The target was lactoylglutathione lyase.

Target sequence: MTRMIFVNLPVANLPASMAFYEALGFTNNAQFTDDTAACMVWSEAIYVMLLTHGKWRTFTDRPICPATSSEVSLALALDSREAVDAMNATAAVHGGAADINPVQDLGFMYGRDLTDPDGHVWGPFWMDPAAIPAQ

Starting minibinder: DSLYKYRIPVTIKSKDINRFLKMLEEAKKAKELIKKVEVSPSKDGKYDVVIYMDDEEGYDFAVAFVYLFLTLVR

A model of the two together, with the target as the first chain:
Amino acid sequence: MTRMIFVNLPVANLPASMAFYEALGFTNNAQFTDDTAACMVWSEAIYVMLLTHGKWRTFTDRPICPATSSEVSLALALDSREAVDAMNATAAVHGGAADINPVQDLGFMYGRDLTDPDGHVWGPFWMDPAAIPAQ
Amino acid sequence: DSLYKYRIPVTIKSKDINRFLKMLEEAKKAKELIKKVEVSPSKDGKYDVVIYMDDEEGYDFAVAFVYLFLTLVR
Repeated sequence: MTRMIFVNLPVANLPASMAFYEALGFTNNAQFTDDTAACMVWSEAIYVMLLTHGKWRTFTDRPICPATSSEVSLALALDSREAVDAMNATAAVHGGAADINPVQDLGFMYGRDLTDPDGHVWGPFWMDPAAIPAQ
Repeated sequence: DSLYKYRIPVTIKSKDINRFLKMLEEAKKAKELIKKVEVSPSKDGKYDVVIYMDDEEGYDFAVAFVYLFLTLVR
């Protein structure tokens, strides 16, 4: 059985968030999308479900975190430094925020943190395969 | 004794059963990962549905389908 993760994120503007995640490289699954929720697919095992605040509150009475606060940072392993740069730039032009933290450039690892329109933190990164010892 | 290696039982509310079955039938036609669906009435205005599949790919698909559906209609 494949291990899967479904990340549910509350969003203020569902169409805007859908456009943001599509621009980052997620694919919308229209079958599981309506005016309250959108299924955004990164891979066969990694899903983000964007939920309107009304839908989110059917799951919990806990307050929605303010956009200026973070409980989690979600890391995406990408294929190159250029892919990290491209995703960071895309966030800025699609209603998110680029470079919310100092750029992480360790030679063997390169990352740039961004937020979606609701302040959810993503950390795309690249790890140099040549810097990892062969087993 | 089953002809199918995997099965997922789920209980669906009356208000959602028609949408569930329609979406499931569309997915079954598109992917051929789900082999059989059985539906019976349950208590309290609900329906018991059993989804059958032959392999782990079908099982994983059905798990995602059910989770996403229940999230969508919640």

Nothing was measured in a lab: the structures were predictions, and each effect was judged by how a model rated the interface.

The first candidate carried R74M, at the binder's C-terminal tip, and computed binding stayed about level. Arginine had rested against target T58 and F59, with hydrogen bonds to K55 and the backbone of T58. Methionine kept the packing without those bonds, which suggested that they added little here. The starting design was kept.

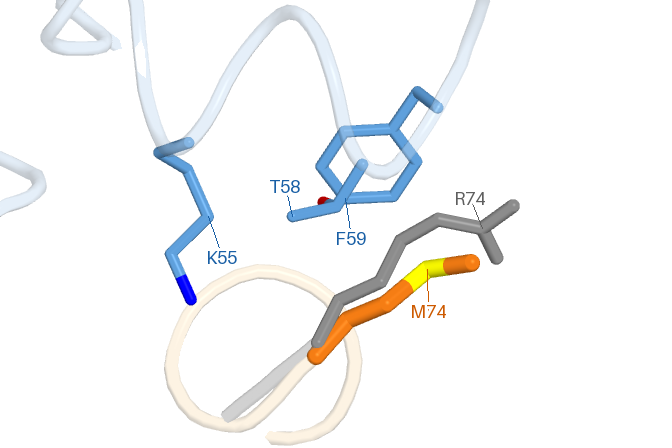
R74M beside target K55, T58 and F59, with the old side chain in gray, the new one in orange and target residues in blue. Each close-up shows one of several predicted models, with close polar atoms joined by dashes; the text counts only contacts that most of the models share.

L68V, in the binder's third helix, was predicted to weaken binding. Leucine had filled a hydrophobic patch made of target F6, F32, C39 and M49. With valine, the binder could not be placed reliably, so the new contacts were unknown. A shorter side chain probably could not reach across the patch, and valine is also less suited to helices.

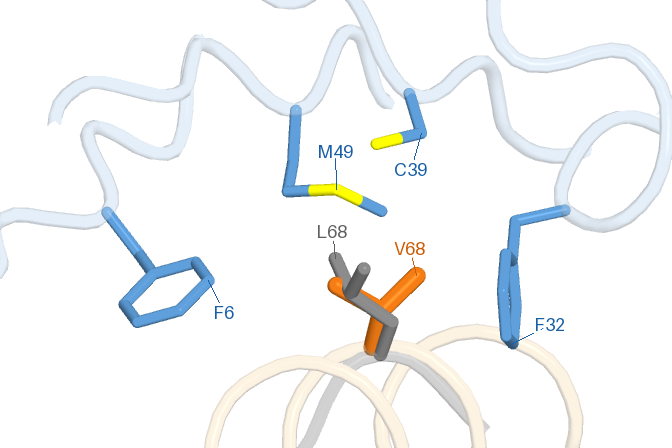
L68V among target F6, F32, C39 and M49.

L68N, at the same position, ranked lower than the start and also left the binding geometry uncertain. Asparagine is close to leucine in size, but its amide is costly to bury among nonpolar groups. Together, the two substitutions suggested that this patch needed both reach and hydrophobic character, and leucine stayed.

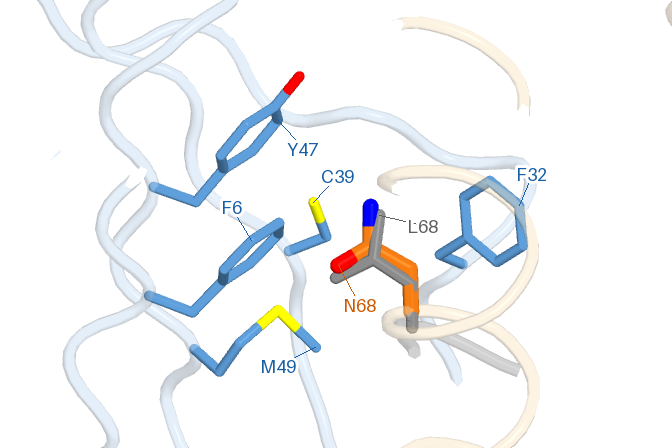
L68N with target F6, F32, C39, Y47 and M49.

E56S, early in the third helix, left predicted binding essentially unchanged. Glutamate had lain against target M1 and hydrogen-bonded to its backbone, whereas serine made no consistent contact. Chain ends are often mobile, which may be why letting go of this one cost so little. The substitution was not retained.

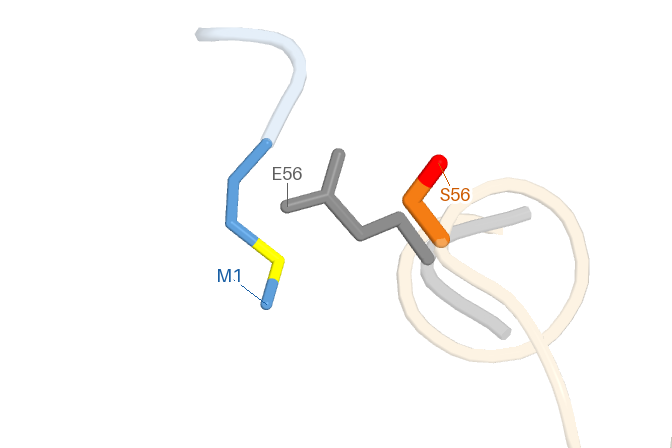
E56S near target M1.

A27Y, in the loop after the binder's first helix, ranked alongside the start. Alanine had only grazed target Q31. Tyrosine settled against that residue and reached target N29 with a hydrogen bond, but the added contacts brought no evident benefit, and the substitution was set aside.

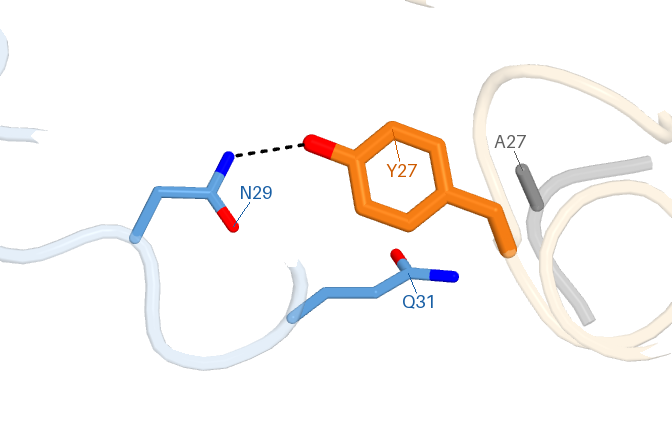
A27Y with target N29 and Q31.

R74E reversed the charge of the terminal side chain, with little effect on computed binding. Glutamate kept the bond from its backbone to target K55 and the contact with F59, but lost arginine's hold on T58. Since positive, neutral and negative side chains had now ranked alike, charge seemed unimportant here. The start remained the best design so far.

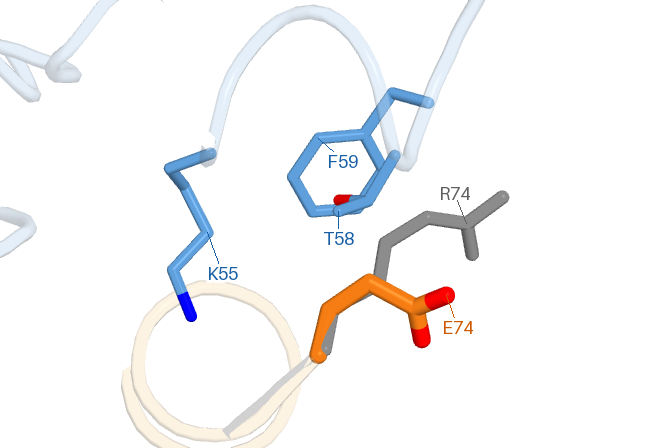
R74E beside target K55, T58 and F59.

With R74H, computed binding went up. Histidine preserved the backbone bond to target K55 and the packing against T58 and F59. Where arginine had bonded to the backbone of target T58, histidine bonded to its side chain. A compact ring able to meet the threonine hydroxyl may have fitted this helix better than a long, flexible chain. This candidate became the best design so far.

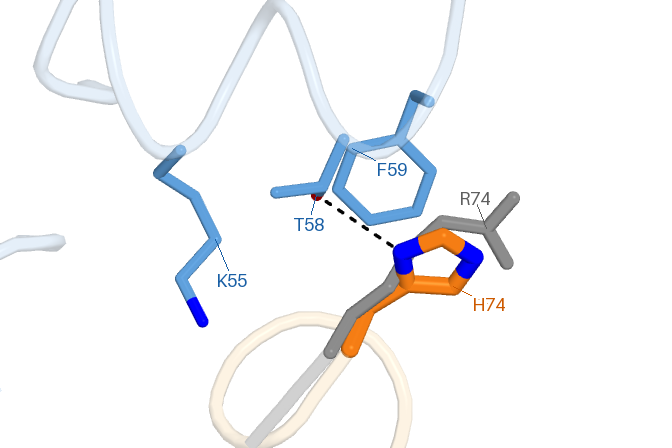
R74H beside target K55, T58 and F59.

V73W, at the end of that design's third helix, was predicted to weaken binding. Valine had just brushed target K55, and tryptophan made only glancing contacts with Q31, F32, D34 and K55. Binder Y6 gained contact with target M1, but the salt bridge from binder R19 to target D34 disappeared, as did the backbone hydrogen bonds from binder M23 and H74 to target Q31 and K55, respectively. The bulky ring probably nudged the binder out of position, and valine was kept.

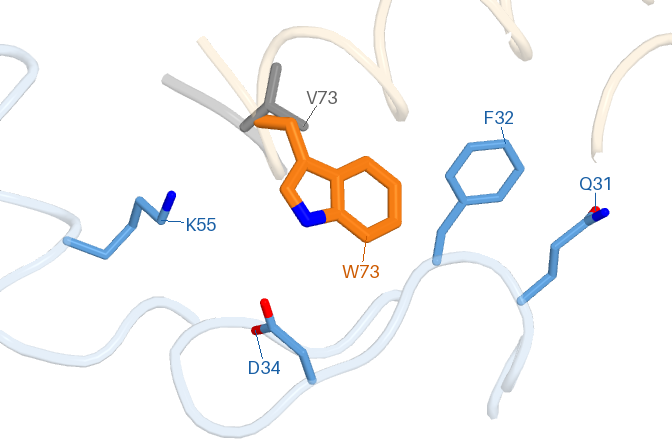
V73W with target Q31, F32, D34 and K55.

H74V sent computed binding sharply down. Histidine had engaged target K55, T58 and F59, while the valine candidate gave no trustworthy arrangement of the complex. Losing the bond to T58 seemed an incomplete explanation, since methionine and glutamate had matched arginine without one. Valine's short, branched shape may have been the further problem. Histidine stayed.

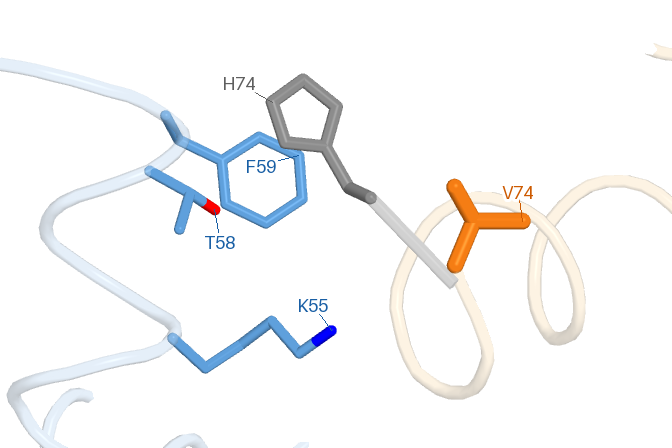
H74V, laid onto the earlier design's pose, with target K55, T58 and F59.

Y67F, in the third helix, ranked about the same as the best design so far. Removing the hydroxyl removed a hydrogen bond to target N8, while the ring still leaned on target F6. That bond therefore appeared dispensable. The substitution was not carried forward.

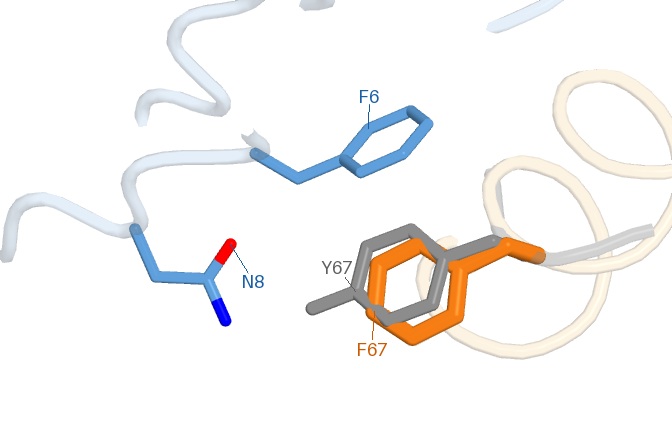
Y67F near target F6 and N8.

The candidate with F69M, further along that helix, was expected to be a weaker binder and was dropped. Phenylalanine had scarcely reached target F32, and methionine made fuller contact with it, so the contacts did not explain the decline. The ring may have helped support the binder's own fold.

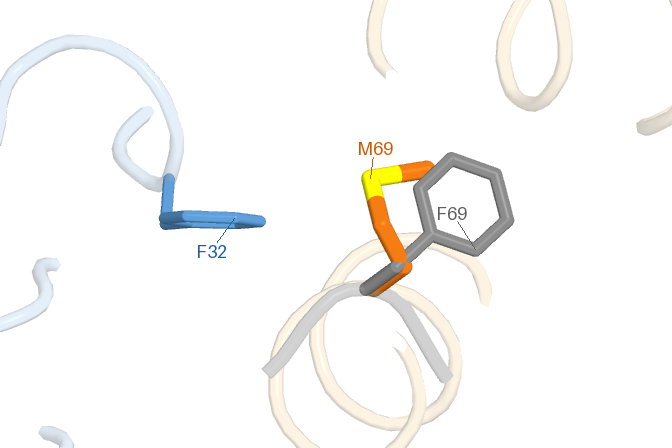
F69M beside target F32.

Y67E was predicted to strengthen binding. Like phenylalanine, glutamate stayed against target F6 and gave up tyrosine's hydrogen bond to target N8. No new contact accounted for the gain, although a slimmer side chain may have sat more easily there than an aromatic ring. E67 joined H74 in the best design so far.

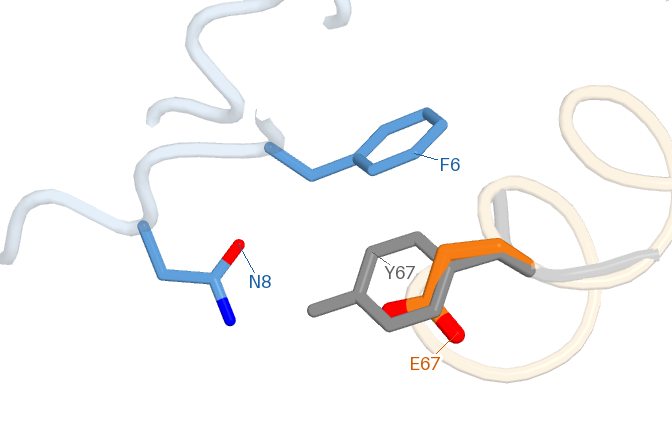
Y67E near target F6 and N8.

E67Q made no appreciable difference to computed binding. Glutamine, similar in shape but uncharged, met target F6 just as glutamate had. This argued against negative charge as the source of glutamate's advantage over tyrosine. E67 was retained.

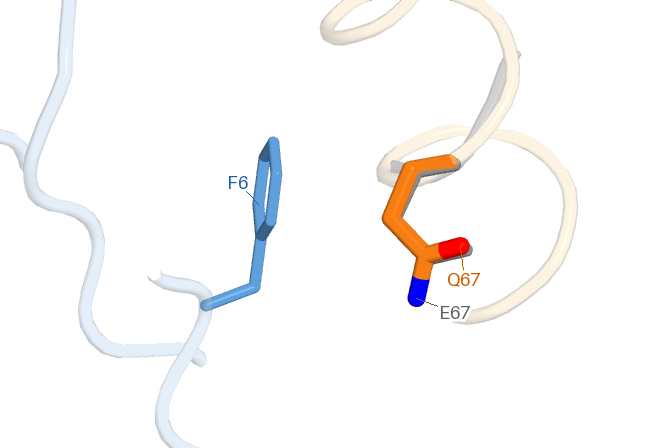
E67Q beside target F6.

L72N, near the end of the third helix, ranked far lower than the best design so far. Leucine had nestled against the target loop of F32, T33 and D34. Asparagine kept the backbone bond to target K55 but exchanged that packing for a hydrogen bond to the backbone of F32. Binder F69 gained contact with target F32, while binder R19 lost its salt bridge to target D34. The polar contact apparently could not replace leucine's nonpolar bulk, and leucine stayed.

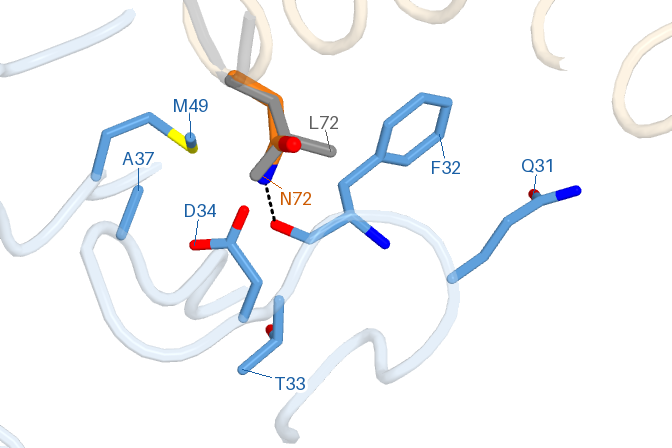
L72N among target Q31, F32, T33, D34, A37 and M49.

Computed binding went down with F65M, in the middle of the same helix. Both side chains lay against target F32, but with methionine, binder M23 lost its backbone hydrogen bond to target Q31. A rigid aromatic ring may have held this target loop in place better than a flexible chain. Phenylalanine was kept.

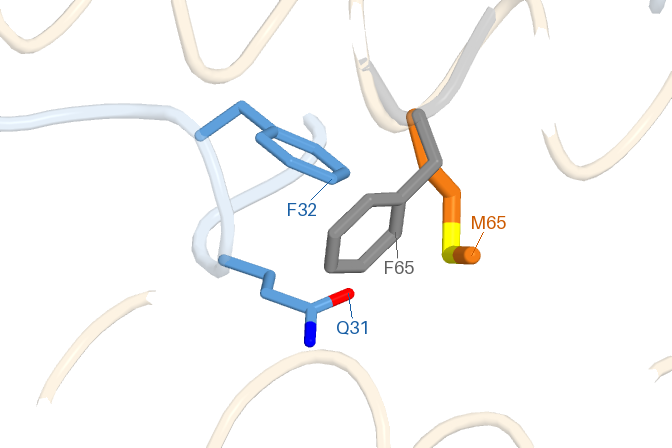
F65M with target Q31 and F32.

A27N, in the loop between the binder's first two helices, ranked higher. Alanine had no lasting target contact in the best design so far, whereas asparagine hydrogen-bonded to target Q31. A salt bridge also appeared between K29, in the binder's second helix, and target E44. The small amide may have paired well with glutamine and settled the loop in a way tyrosine had not, though tyrosine was tested in an earlier design. N27 was carried forward with E67 and H74.

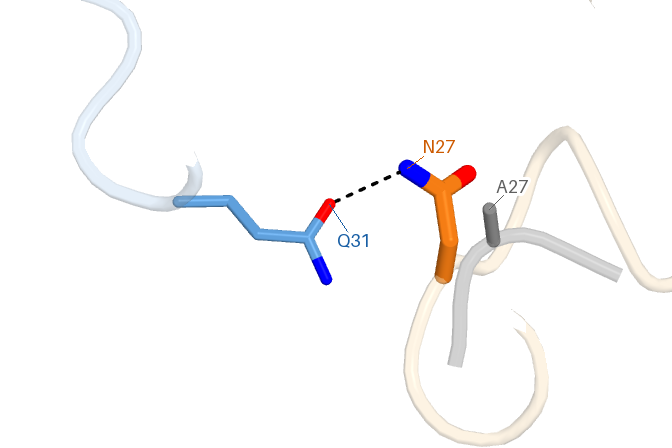
A27N beside target Q31.

D60G, in the third helix, was predicted to leave binding much as it was. Aspartate had sat against target T2, bonding to both its backbone and its side chain, while glycine only skimmed target M4. As with E56S, polar contacts at the target's N-terminus seemed to count for little. Aspartate remained.

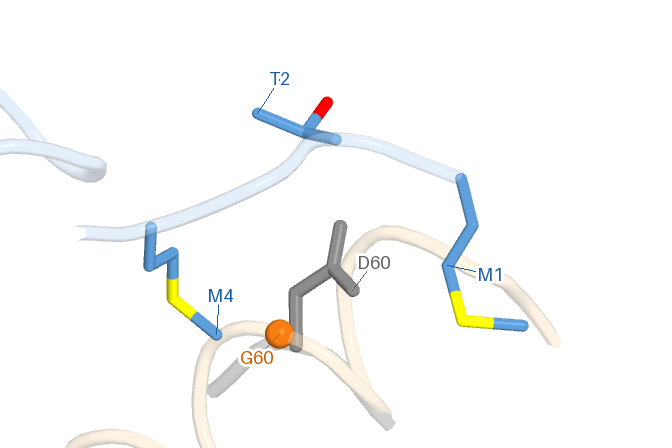
D60G near target M1, T2 and M4.

E67V ranked level with the best design so far and was not adopted. Valine maintained glutamate's contact with target F6, and binder D60 picked up a contact with target M4. With glutamine and valine each matching glutamate, this position appeared to depend more on modest size than on polarity.

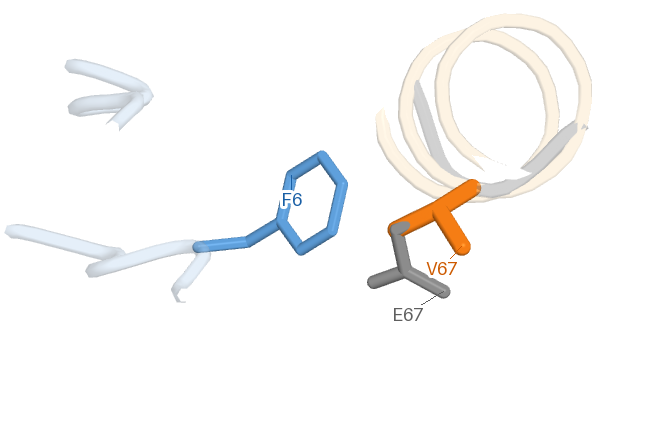
E67V beside target F6.

The best design overall combined A27N, Y67E and R74H. It ranked far higher than the start, and its interface was predicted with confidence.

Final sequence: DSLYKYRIPVTIKSKDINRFLKMLEENKKAKELIKKVEVSPSKDGKYDVVIYMDDEEGYDFAVAFVELFLTLVH

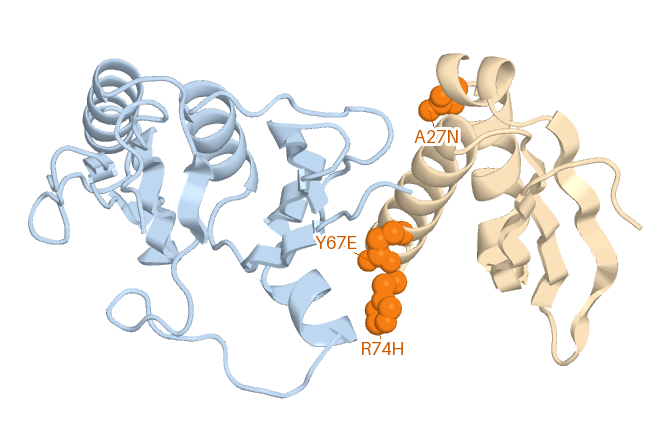
The final complex, with the target in pale blue, the binder in pale orange and the side chains that differ from the start as orange spheres.

Against this target, the predictions favored a binder helix that laid hydrophobic side chains around target F32. Binder L68 covered the patch formed by target F6, F32, C39 and Y47, binder L72 supported the target loop from F32 to D34, and binder F65 offered F32 an aromatic partner. Shortening position 68, making 68 or 72 polar, or replacing phenylalanine with methionine at 65 or 69 all lowered computed binding, as did tryptophan at 73.

Around that core, the predictions preferred histidine at binder position 74, against target K55, T58 and F59, and strongly disfavored valine there. They favored a smaller, nonaromatic side chain at binder position 67, beside target F6, and asparagine at 27, facing target Q31. The salt bridge from binder R19 to target D34 and the bond from binder M23 to target Q31 looked worth preserving, since they vanished only in lower-ranked candidates, though neither was tested alone. Hydrogen bonds to target M1, T2 and N8 could each be given up at little predicted cost.